Reworking a two-helix minibinder against the MftR C-terminal domain-containing protein

The target is the MftR C-terminal domain-containing protein from Actinorhabdospora filicis.

Target sequence: MRELAIEDLRLLIGQRIGLEFVIPVALERLRDDPLSAGDLYPGDLLTAVLRVLATFWKAQPALACQLREILADVTDRPTEIADAIEAFSTGR

Starting binder sequence: QSVEEEIRRLEDRIRITERLSRRIEEIIEELKEEEGGDGEELEMLIPILKAAVKTLQEIRRELERAQQ

Predicted structure:
């Protein structure tokens, strides 16, 4: 799993493939650098993670907690990231 | 046309998912040539990826039949 590039993780998450295996790996990468970039823009992985459906986070409260901890350290919030944070926070 | 747009979106998703499947298979092959690779975790993604492609293709065929 560590062999996956940031773009691989972004695409897998966007396609909703293997989230139980992929999300823990993505969160590890985001702890190291919350604005890790695939091919689109700085923070595109974080945005993809934040837009995962609320049903996943309800089933995985420990992972949701890890994501909230990462967000506490994100002070620079461009529009795309701010919108994704709001979607995650409202359970949408 | 809404149906045509949905078919194009499905085609893009299929293309992306197939590319992911090929890329992950390549990574697994590279790991088998190395000590301490964790290819077993990645191997679990392959059947999930292939099932996703099959499902998307079935949905696309259904939309194409509805269109004519």
């Amino acid at each position: 799993m560590r062999e996956l590039a940031i773009e691989d993780l972004r695409l897998l998450i966007g396609q909703r493939i293997g989230l139980e295996f992929v999300i823990p790996v993505a969160l590890e990468r985001l702890r190291d650098d919350p604005l890790s970039a695939g091919d689109l823009y700085p923070g595109d992985l974080l945005t993809a993670v934040l837009r995962v459906l609320a049903t996943f986070w309800k089933a995985q409260p420990a992972l949701a907690c890890q994501l909230r901890e990462i967000l506490a350290d994100v002070t620079d919030r461009p529009t795309e990231i701010a919108d994704a944070i709001e979607a995650f926070s409202t359970g949408r | 046309q809404s149906v045509e747009e949905e078919i194009r979106r499905l085609e893009d998703r299929i293309r992306i998912t197939e590319r992911l499947s090929r890329r992950i298979e390549e990574i697994i092959e590279e790991l088998k040539e190395e000590e301490g690779g964790d290819g077993e975790e990645l191997e679990m993604l392959i059947p999930i990826l292939k099932a996703a492609v099959k499902t998307l293709q079935e949905i696309r065929r259904e939309l194409e039949r509805a269109q004519q």

Everything below, structures and effects on binding alike, comes from a computer model's predictions; nobody has measured binding for any of these designs.

Trial 1
Problem: Met44 sits on the binder's second helix, where its long, greasy side chain rests against the target's Phe21. What happens if M44S puts a short, polar side chain there?

Solution: Predicted binding is much weaker, and the model can no longer place the binder with confidence, so there are no new contacts to read. A likely reason is that serine is too small and too polar to replace methionine's hydrophobic surface beside an aromatic ring. The starting design remains the best design so far.

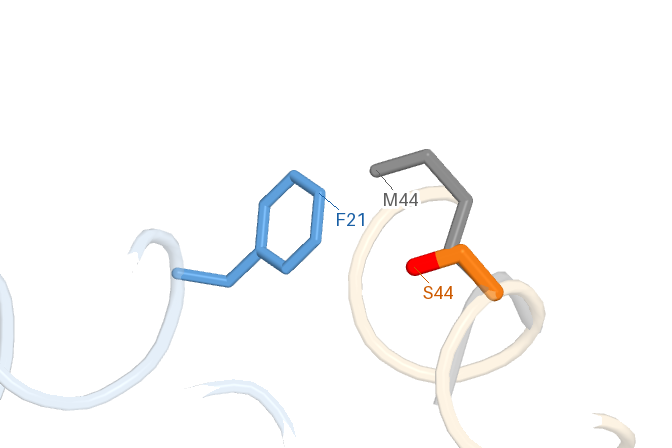
Close-up of M44S, laid onto the earlier design's pose, with the old side chain in gray, the new one in orange and the target's Phe21 in blue. The close-ups each come from a single predicted structure, whose polar contacts are dashed; the description keeps to bonds found in a majority of the models.

Trial 2
Problem: Glu41, near the start of helix 2, lies against the target's Met1. The mutation E41V swaps a charged side chain for a compact hydrophobic one. Does a greasier residue suit a methionine neighbor better?

Solution: It is expected to reduce affinity by a large margin, and the predicted pose loses its confidence. Valine has no polar group to offer, which may matter at this spot, though the one contact seen before the change does not explain so large a drop. Glu41 stays.

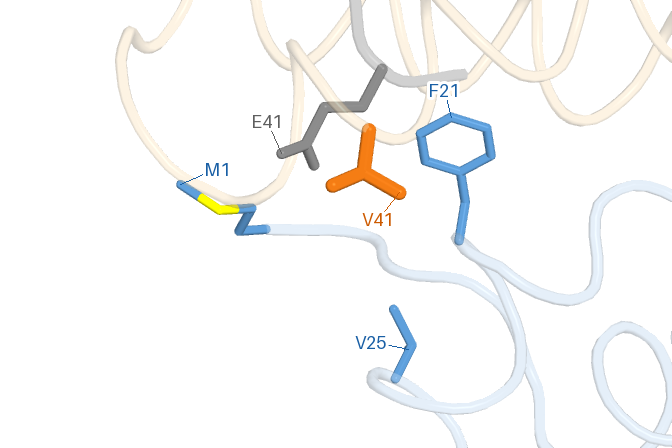
Close-up of E41V, with the target's Met1, Phe21 and Val25 drawn.

Trial 3
Problem: Two mutations on helix 1 arrive together, R19Y/E29R. Arg19 only grazes the target's Leu11, while Glu29 has no lasting contact with the target. Can an aromatic ring at 19 and a reversed charge at 29 help?

Solution: Predicted binding is stronger. Tyr19 now lies firmly against the target's Leu11, and Arg29, like the glutamate before it, touches nothing on the target. The tyrosine's aromatic surface against a leucine is a plausible source of the gain, but the two mutations were not tested apart. Both are carried forward.

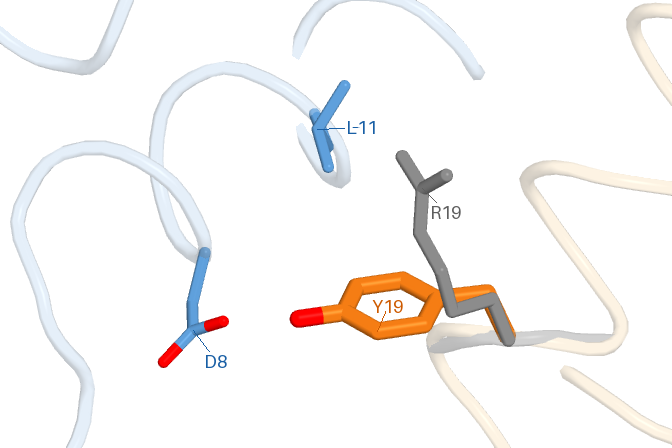
Close-up of R19Y, with the target's Asp8 and Leu11 drawn.

Trial 4
Problem: Four mutations are made at once, T17Y/L31N/L45F/I48Q. On helix 1, Thr17 brushes the target's Gln15 and Ile17, and Leu31 rests on its Glu3. On helix 2, Leu45 covers the target's Met1 and Ile48 covers its Ile17. Do larger rings and more polar groups improve the fit?

Solution: Predicted binding is much weaker, even though several contacts appear. Tyr17 hydrogen-bonds to the target's Gln15, Asn31 hydrogen-bonds to the backbone of its Arg2, and Phe45 moves onto Gly18, Phe21 and Val22. Against that, the whole binder shifts, Gln48 reaches nothing, and Ile24 loses the target's Leu12. Placing polar glutamine where isoleucine met a hydrophobic residue may be part of the cost, but the four cannot be separated. None is kept.

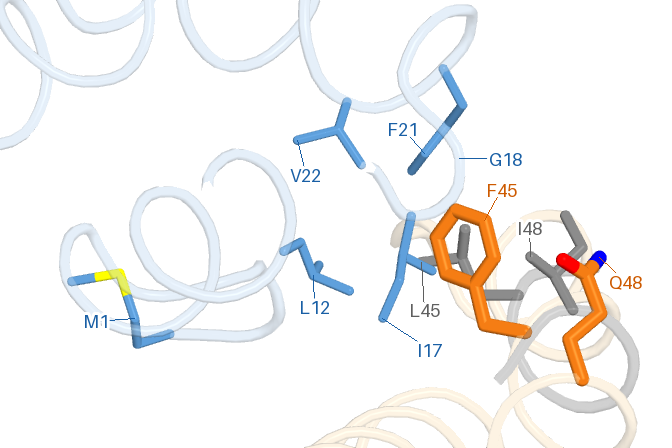
Close-up of L45F and I48Q, with the target's Met1, Leu12, Ile17, Gly18, Phe21 and Val22 drawn.

Trial 5
Problem: Glu34 is in the loop joining the two helices and has no steady contact with the target. E34D keeps the negative charge but shortens the side chain. Does that matter?

Solution: Hardly at all: predicted binding is about the same. Asp34 also makes no steady contact, which fits a mild change at a position that is not engaging the target in this pose. The best design so far keeps Glu34.

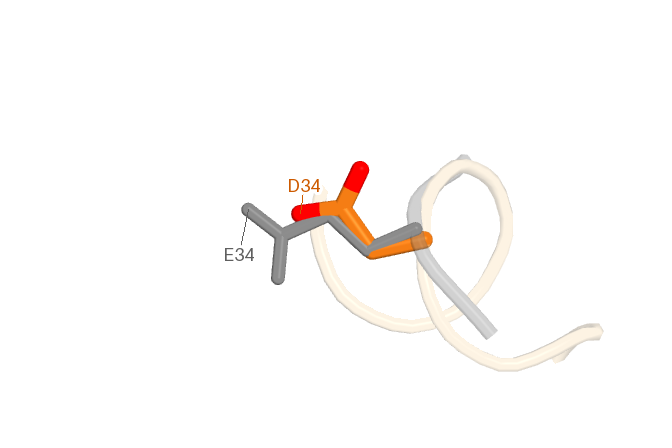
Close-up of E34D, where no target residue is close enough to be drawn.

Trial 6
Problem: I24L/L31W alters two hydrophobic positions on helix 1. Ile24 is set against the target's Leu12, and Leu31 against its Glu3. Can a reshaped side chain at 24 and a much larger one at 31 cover more of the target?

Solution: The pair is expected to reduce affinity strongly. Leu24 loses Leu12 and merely grazes the target's Leu4, while Trp31 has no steady contact. Elsewhere, Glu41 and Leu45 both leave the target's Met1. Tryptophan's bulk may be hard to fit at 31, but the trial does not show which mutation does the harm. Both are dropped.

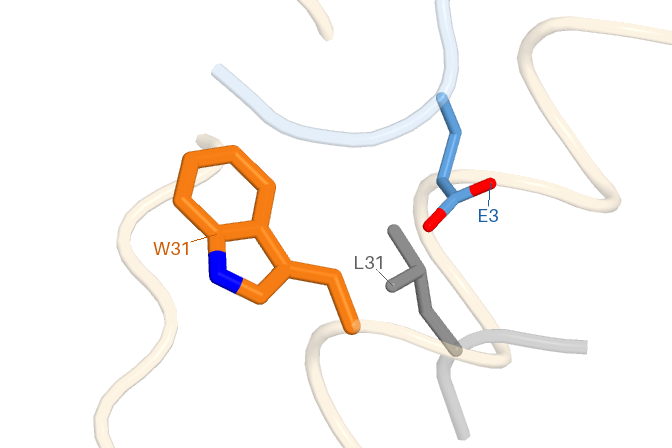
Close-up of L31W, with the target's Glu3 drawn.

Trial 7
Problem: L20P/I27V also falls on helix 1. Leu20 nestles against the target's Leu11 and Leu12, and Ile27 against its Glu3. Will the interface tolerate proline at 20 and a slightly smaller residue at 27?

Solution: Predicted binding is much weaker, with no dependable pose left to examine. Proline tends to break helices, so L20P is the likelier culprit, although I27V was not tested separately. Leu20 and Ile27 stay.

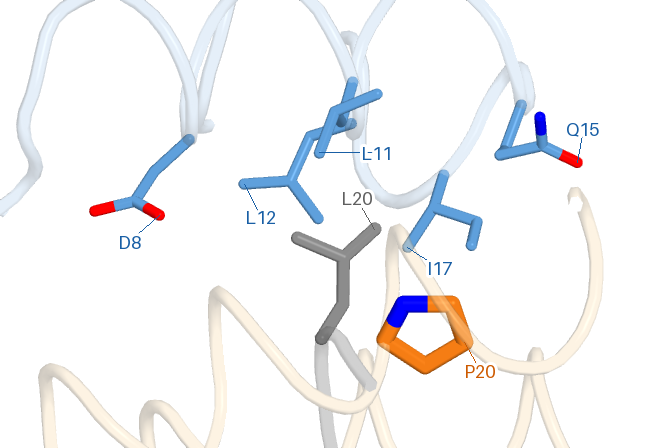
Close-up of L20P, laid onto the earlier design's pose, with the target's Asp8, Leu11, Leu12, Gln15 and Ile17 drawn.

Trial 8
Problem: Ile48 on helix 2 meets the target's Ile17, one hydrophobic side chain against another. I48V removes a single carbon and keeps the character. Is the smaller version good enough?

Solution: Not according to the model, which predicts weaker binding, though without the collapse in confidence seen in some earlier trials. Val48 still touches the target's Ile17, so the contact itself survives. The loss of a little hydrophobic surface is a reasonable explanation. Isoleucine is retained.

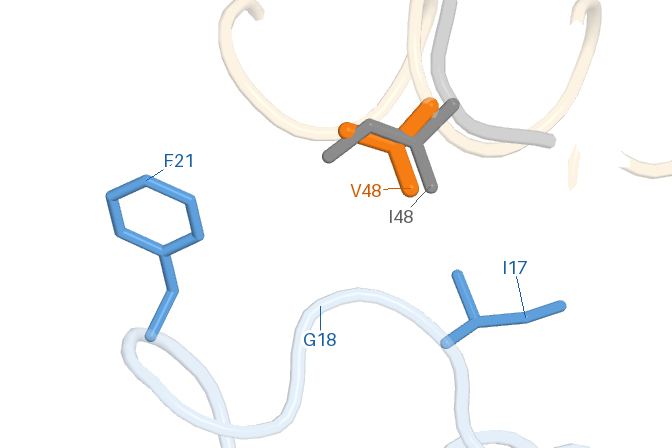
Close-up of I48V, with the target's Ile17, Gly18 and Phe21 drawn.

Trial 9
Problem: R23S/L45W changes one residue on each helix. Arg23 forms a salt bridge with the target's Asp8, and Leu45 lies on its Met1. Can the binder give up that charge if it gains a large aromatic ring?

Solution: Much weaker binding is predicted, and the pose is no longer reliable. Serine carries no charge to pair with Asp8, which probably hurts, but tryptophan's size at 45 could be equally to blame. The best design so far is unchanged.

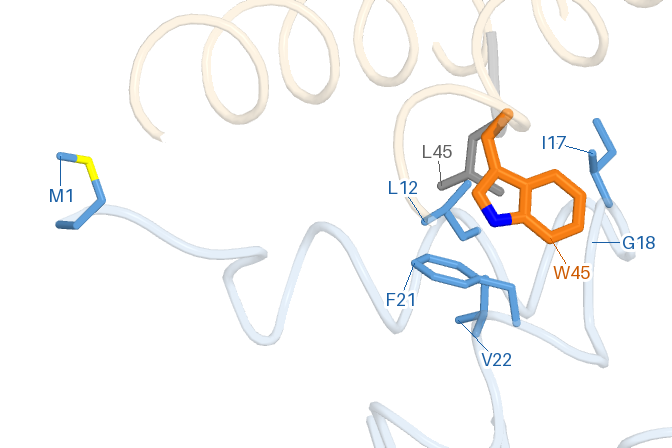
Close-up of L45W, with the target's Met1, Leu12, Ile17, Gly18, Phe21 and Val22 drawn.

Trial 10
Problem: Two leucines on helix 2 are replaced in L42Y/L45S. Leu42 touches the target's Met1 and Leu4, and Leu45 shares Met1. Could a tyrosine at 42 make up for a small polar residue at 45?

Solution: It does not appear so. The double mutation is expected to reduce affinity sharply, and the model finds no trustworthy placement. Serine removes hydrophobic surface near Met1, a probable contributor, but the share owed to tyrosine is unknown. Both leucines remain.

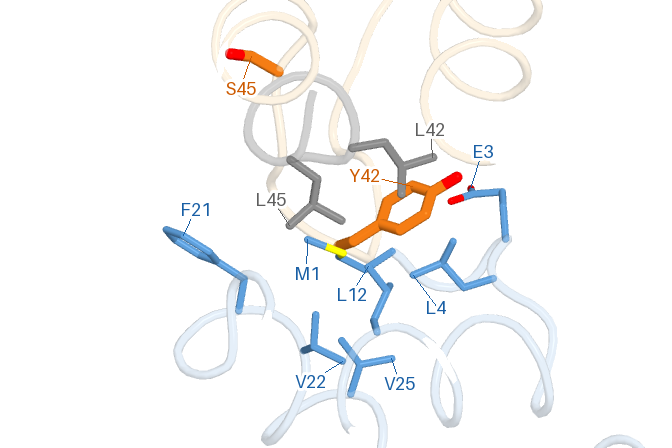
Close-up of L42Y and L45S, laid onto the earlier design's pose, with the target's Met1, Glu3, Leu4, Leu12, Phe21, Val22 and Val25 drawn.

Trial 11
Problem: L45H tests position 45 by itself. Leucine there is in contact with the target's Met1; histidine is a ring of moderate size, but a polar one. Is it an acceptable stand-in?

Solution: Predicted binding is much weaker, again without a confident pose. Since this is the only mutation, the loss belongs to it. Histidine's polarity is a poor match for a hydrophobic neighbor, which may be why. Leu45 is kept.

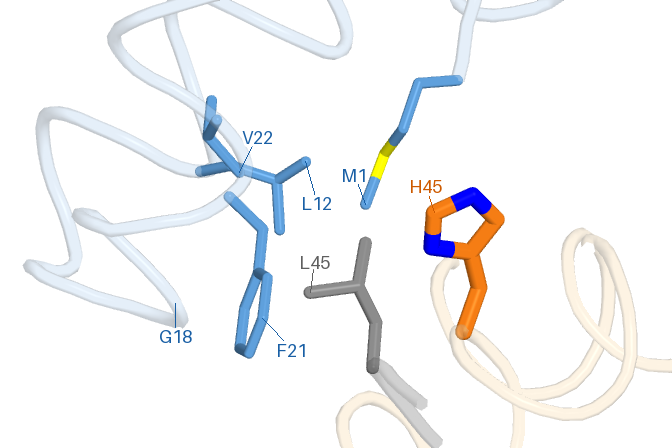
Close-up of L45H, laid onto the earlier design's pose, with the target's Met1, Leu12, Gly18, Phe21 and Val22 drawn.

Trial 12
Problem: R23K/L31V/M44V/L45M makes four conservative swaps. Arg23 pairs with the target's Asp8, Leu31 rests on Glu3, Met44 on Phe21 and Leu45 on Met1. If the chemistry is preserved everywhere, is binding preserved too?

Solution: No, it is predicted to be much weaker. Yet Lys23 keeps the salt bridge, Val31 and Val44 keep their partners, and Met45 even adds the target's Gly18, Phe21 and Val22. The visible losses are elsewhere: Ile24 leaves Leu12 and Ile48 leaves Ile17. These may contribute, but the contacts do not fully explain the size of the drop or single out a mutation. All four are set aside.

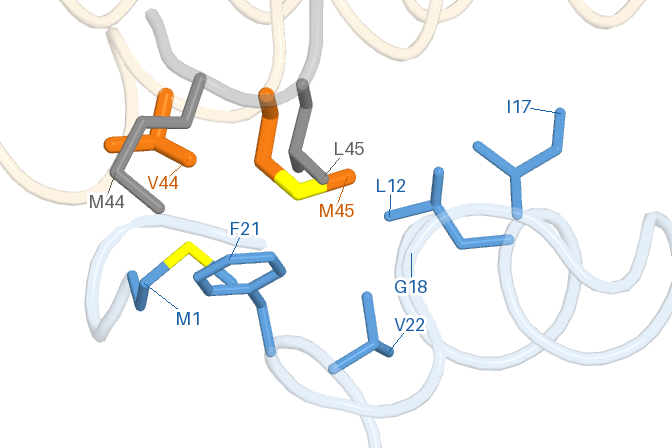
Close-up of L45M and M44V, with the target's Met1, Leu12, Ile17, Gly18, Phe21 and Val22 drawn.

Trial 13
Problem: Ala51, farther along helix 2, has no steady contact with the target. Can A51F use a big aromatic side chain to reach it?

Solution: Predicted binding is about the same, and Phe51 makes no steady contact either. Added hydrophobic bulk seems to bring little when it does not meet the target. Alanine stays in the best design so far.

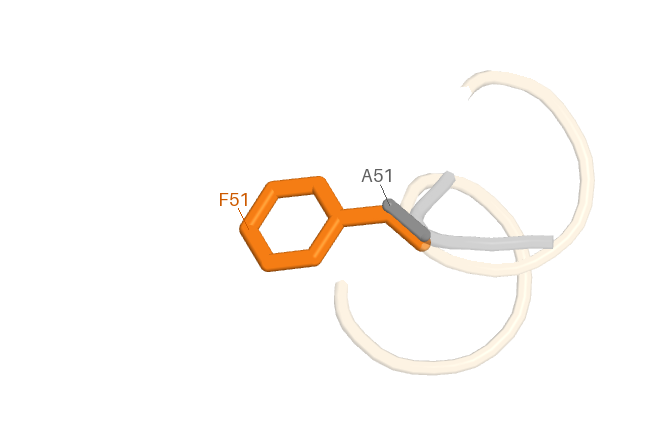
Close-up of A51F, where no target residue is close enough to be drawn.

Trial 14
Problem: Leu42 touches the target's Met1 and Leu4. L42M exchanges it for another hydrophobic residue, longer and more flexible. Does the position care which one it has?

Solution: Apparently it does: the mutation is expected to reduce affinity greatly, and confidence in the pose disappears. Both side chains are hydrophobic, so polarity cannot be the reason; a difference in shape may be, but the contacts do not settle it. Leu42 stays.

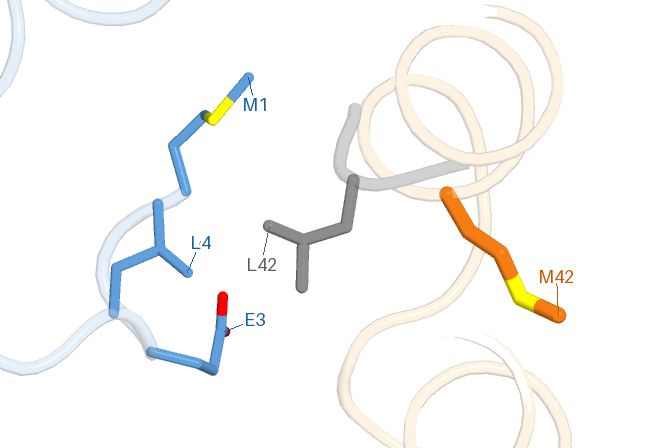
Close-up of L42M, laid onto the earlier design's pose, with the target's Met1, Glu3 and Leu4 drawn.

Trial 15
Problem: Leu31, near the end of helix 1, lies against the target's Glu3. L31V, one of the mutations in the trial 12 group, is now made alone. What does a smaller side chain do here?

Solution: Predicted binding is stronger. Val31 keeps its contact with Glu3, while Ile24 loses the target's Leu12, so the contact changes do not explain the gain. Valine's smaller size may simply suit this spot better. The mutation is carried forward.

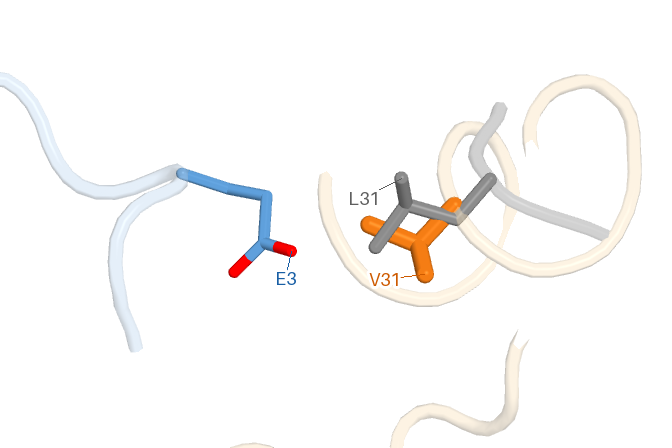
Close-up of L31V, with the target's Glu3 drawn.

Trial 16
Problem: E34D/E41Q/P47A/V53K combines a loop mutation with three on helix 2. Glu41 touches the target's Met1; Glu34, Pro47 and Val53 have no steady contact. Can this group find new partners?

Solution: Yes, and binding is predicted to be stronger. The binder shifts, and Asp34 forms a salt bridge with the target's Arg2, Gln41 hydrogen-bonds to that residue's backbone, and Ala47 meets Phe21. Lys53 touches nothing. Val31 and Leu42 lose their earlier contacts, but Ile27 gains Arg2 and Leu4. Opposite charges at Asp34 and Arg2 probably help, though credit cannot be divided among the four. All are adopted.

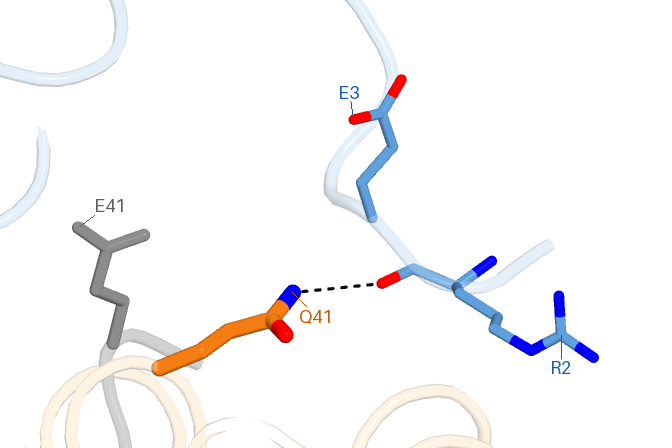
Close-up of E41Q, with the old binder laid onto the new pose and the target's Arg2 and Glu3 drawn.

This last design is the best overall, with predicted binding much stronger than the starting design's and a confident predicted interface.

Final binder sequence: QSVEEEIRRLEDRIRITEYLSRRIEEIIREVKEDEGGDGEQLEMLIAILKAAKKTLQEIRRELERAQQ

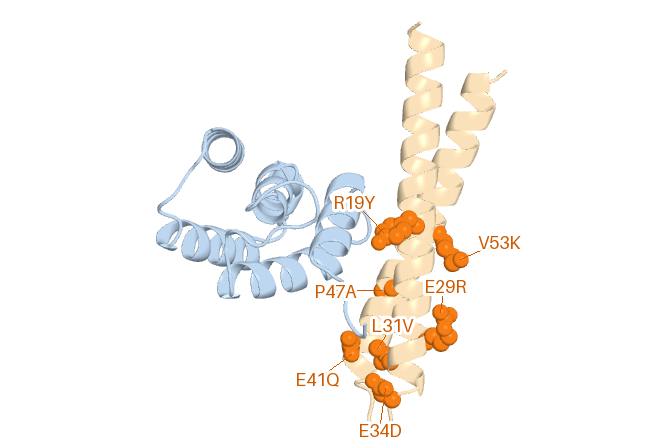
The whole final complex, with the target in pale blue, the binder in pale orange and the side chains that differ from the start as orange spheres.

What does this target want from a binder? The predictions favor a hydrophobic core with charged and polar contacts around it. On helix 1, Ile16, Leu20 and Tyr19 cover the target's Leu11, with Leu20 also reaching Leu12. On helix 2, Met44, Ala47 and Ile48 gather around Phe21, and Leu45 meets Leu4. Polar replacements at 44 and 45 fared badly when tested alone, and even the small trim at 48 cost something. Leu42 is best left as leucine, although it has no listed contact in the final pose.

Charge should be matched to the neighbor. Arg23 suits the target's Asp8; the serine and lysine variants both sat in groups that failed, so arginine's own value is likely but not isolated. Near the target's Arg2, an acid at 34 and glutamine at 41 look favorable together, whereas Asp34 alone changed little in the earlier pose and Val41 alone was harmful.

At 31, valine is the predicted improvement, while asparagine and tryptophan appeared only in failed groups. Avoid proline within helix 1, and be wary of large aromatics at 45, with the caution that these too were tested only in combination. Finally, a new contact is not a gain by itself: some variants added several and were still predicted to bind much more weakly.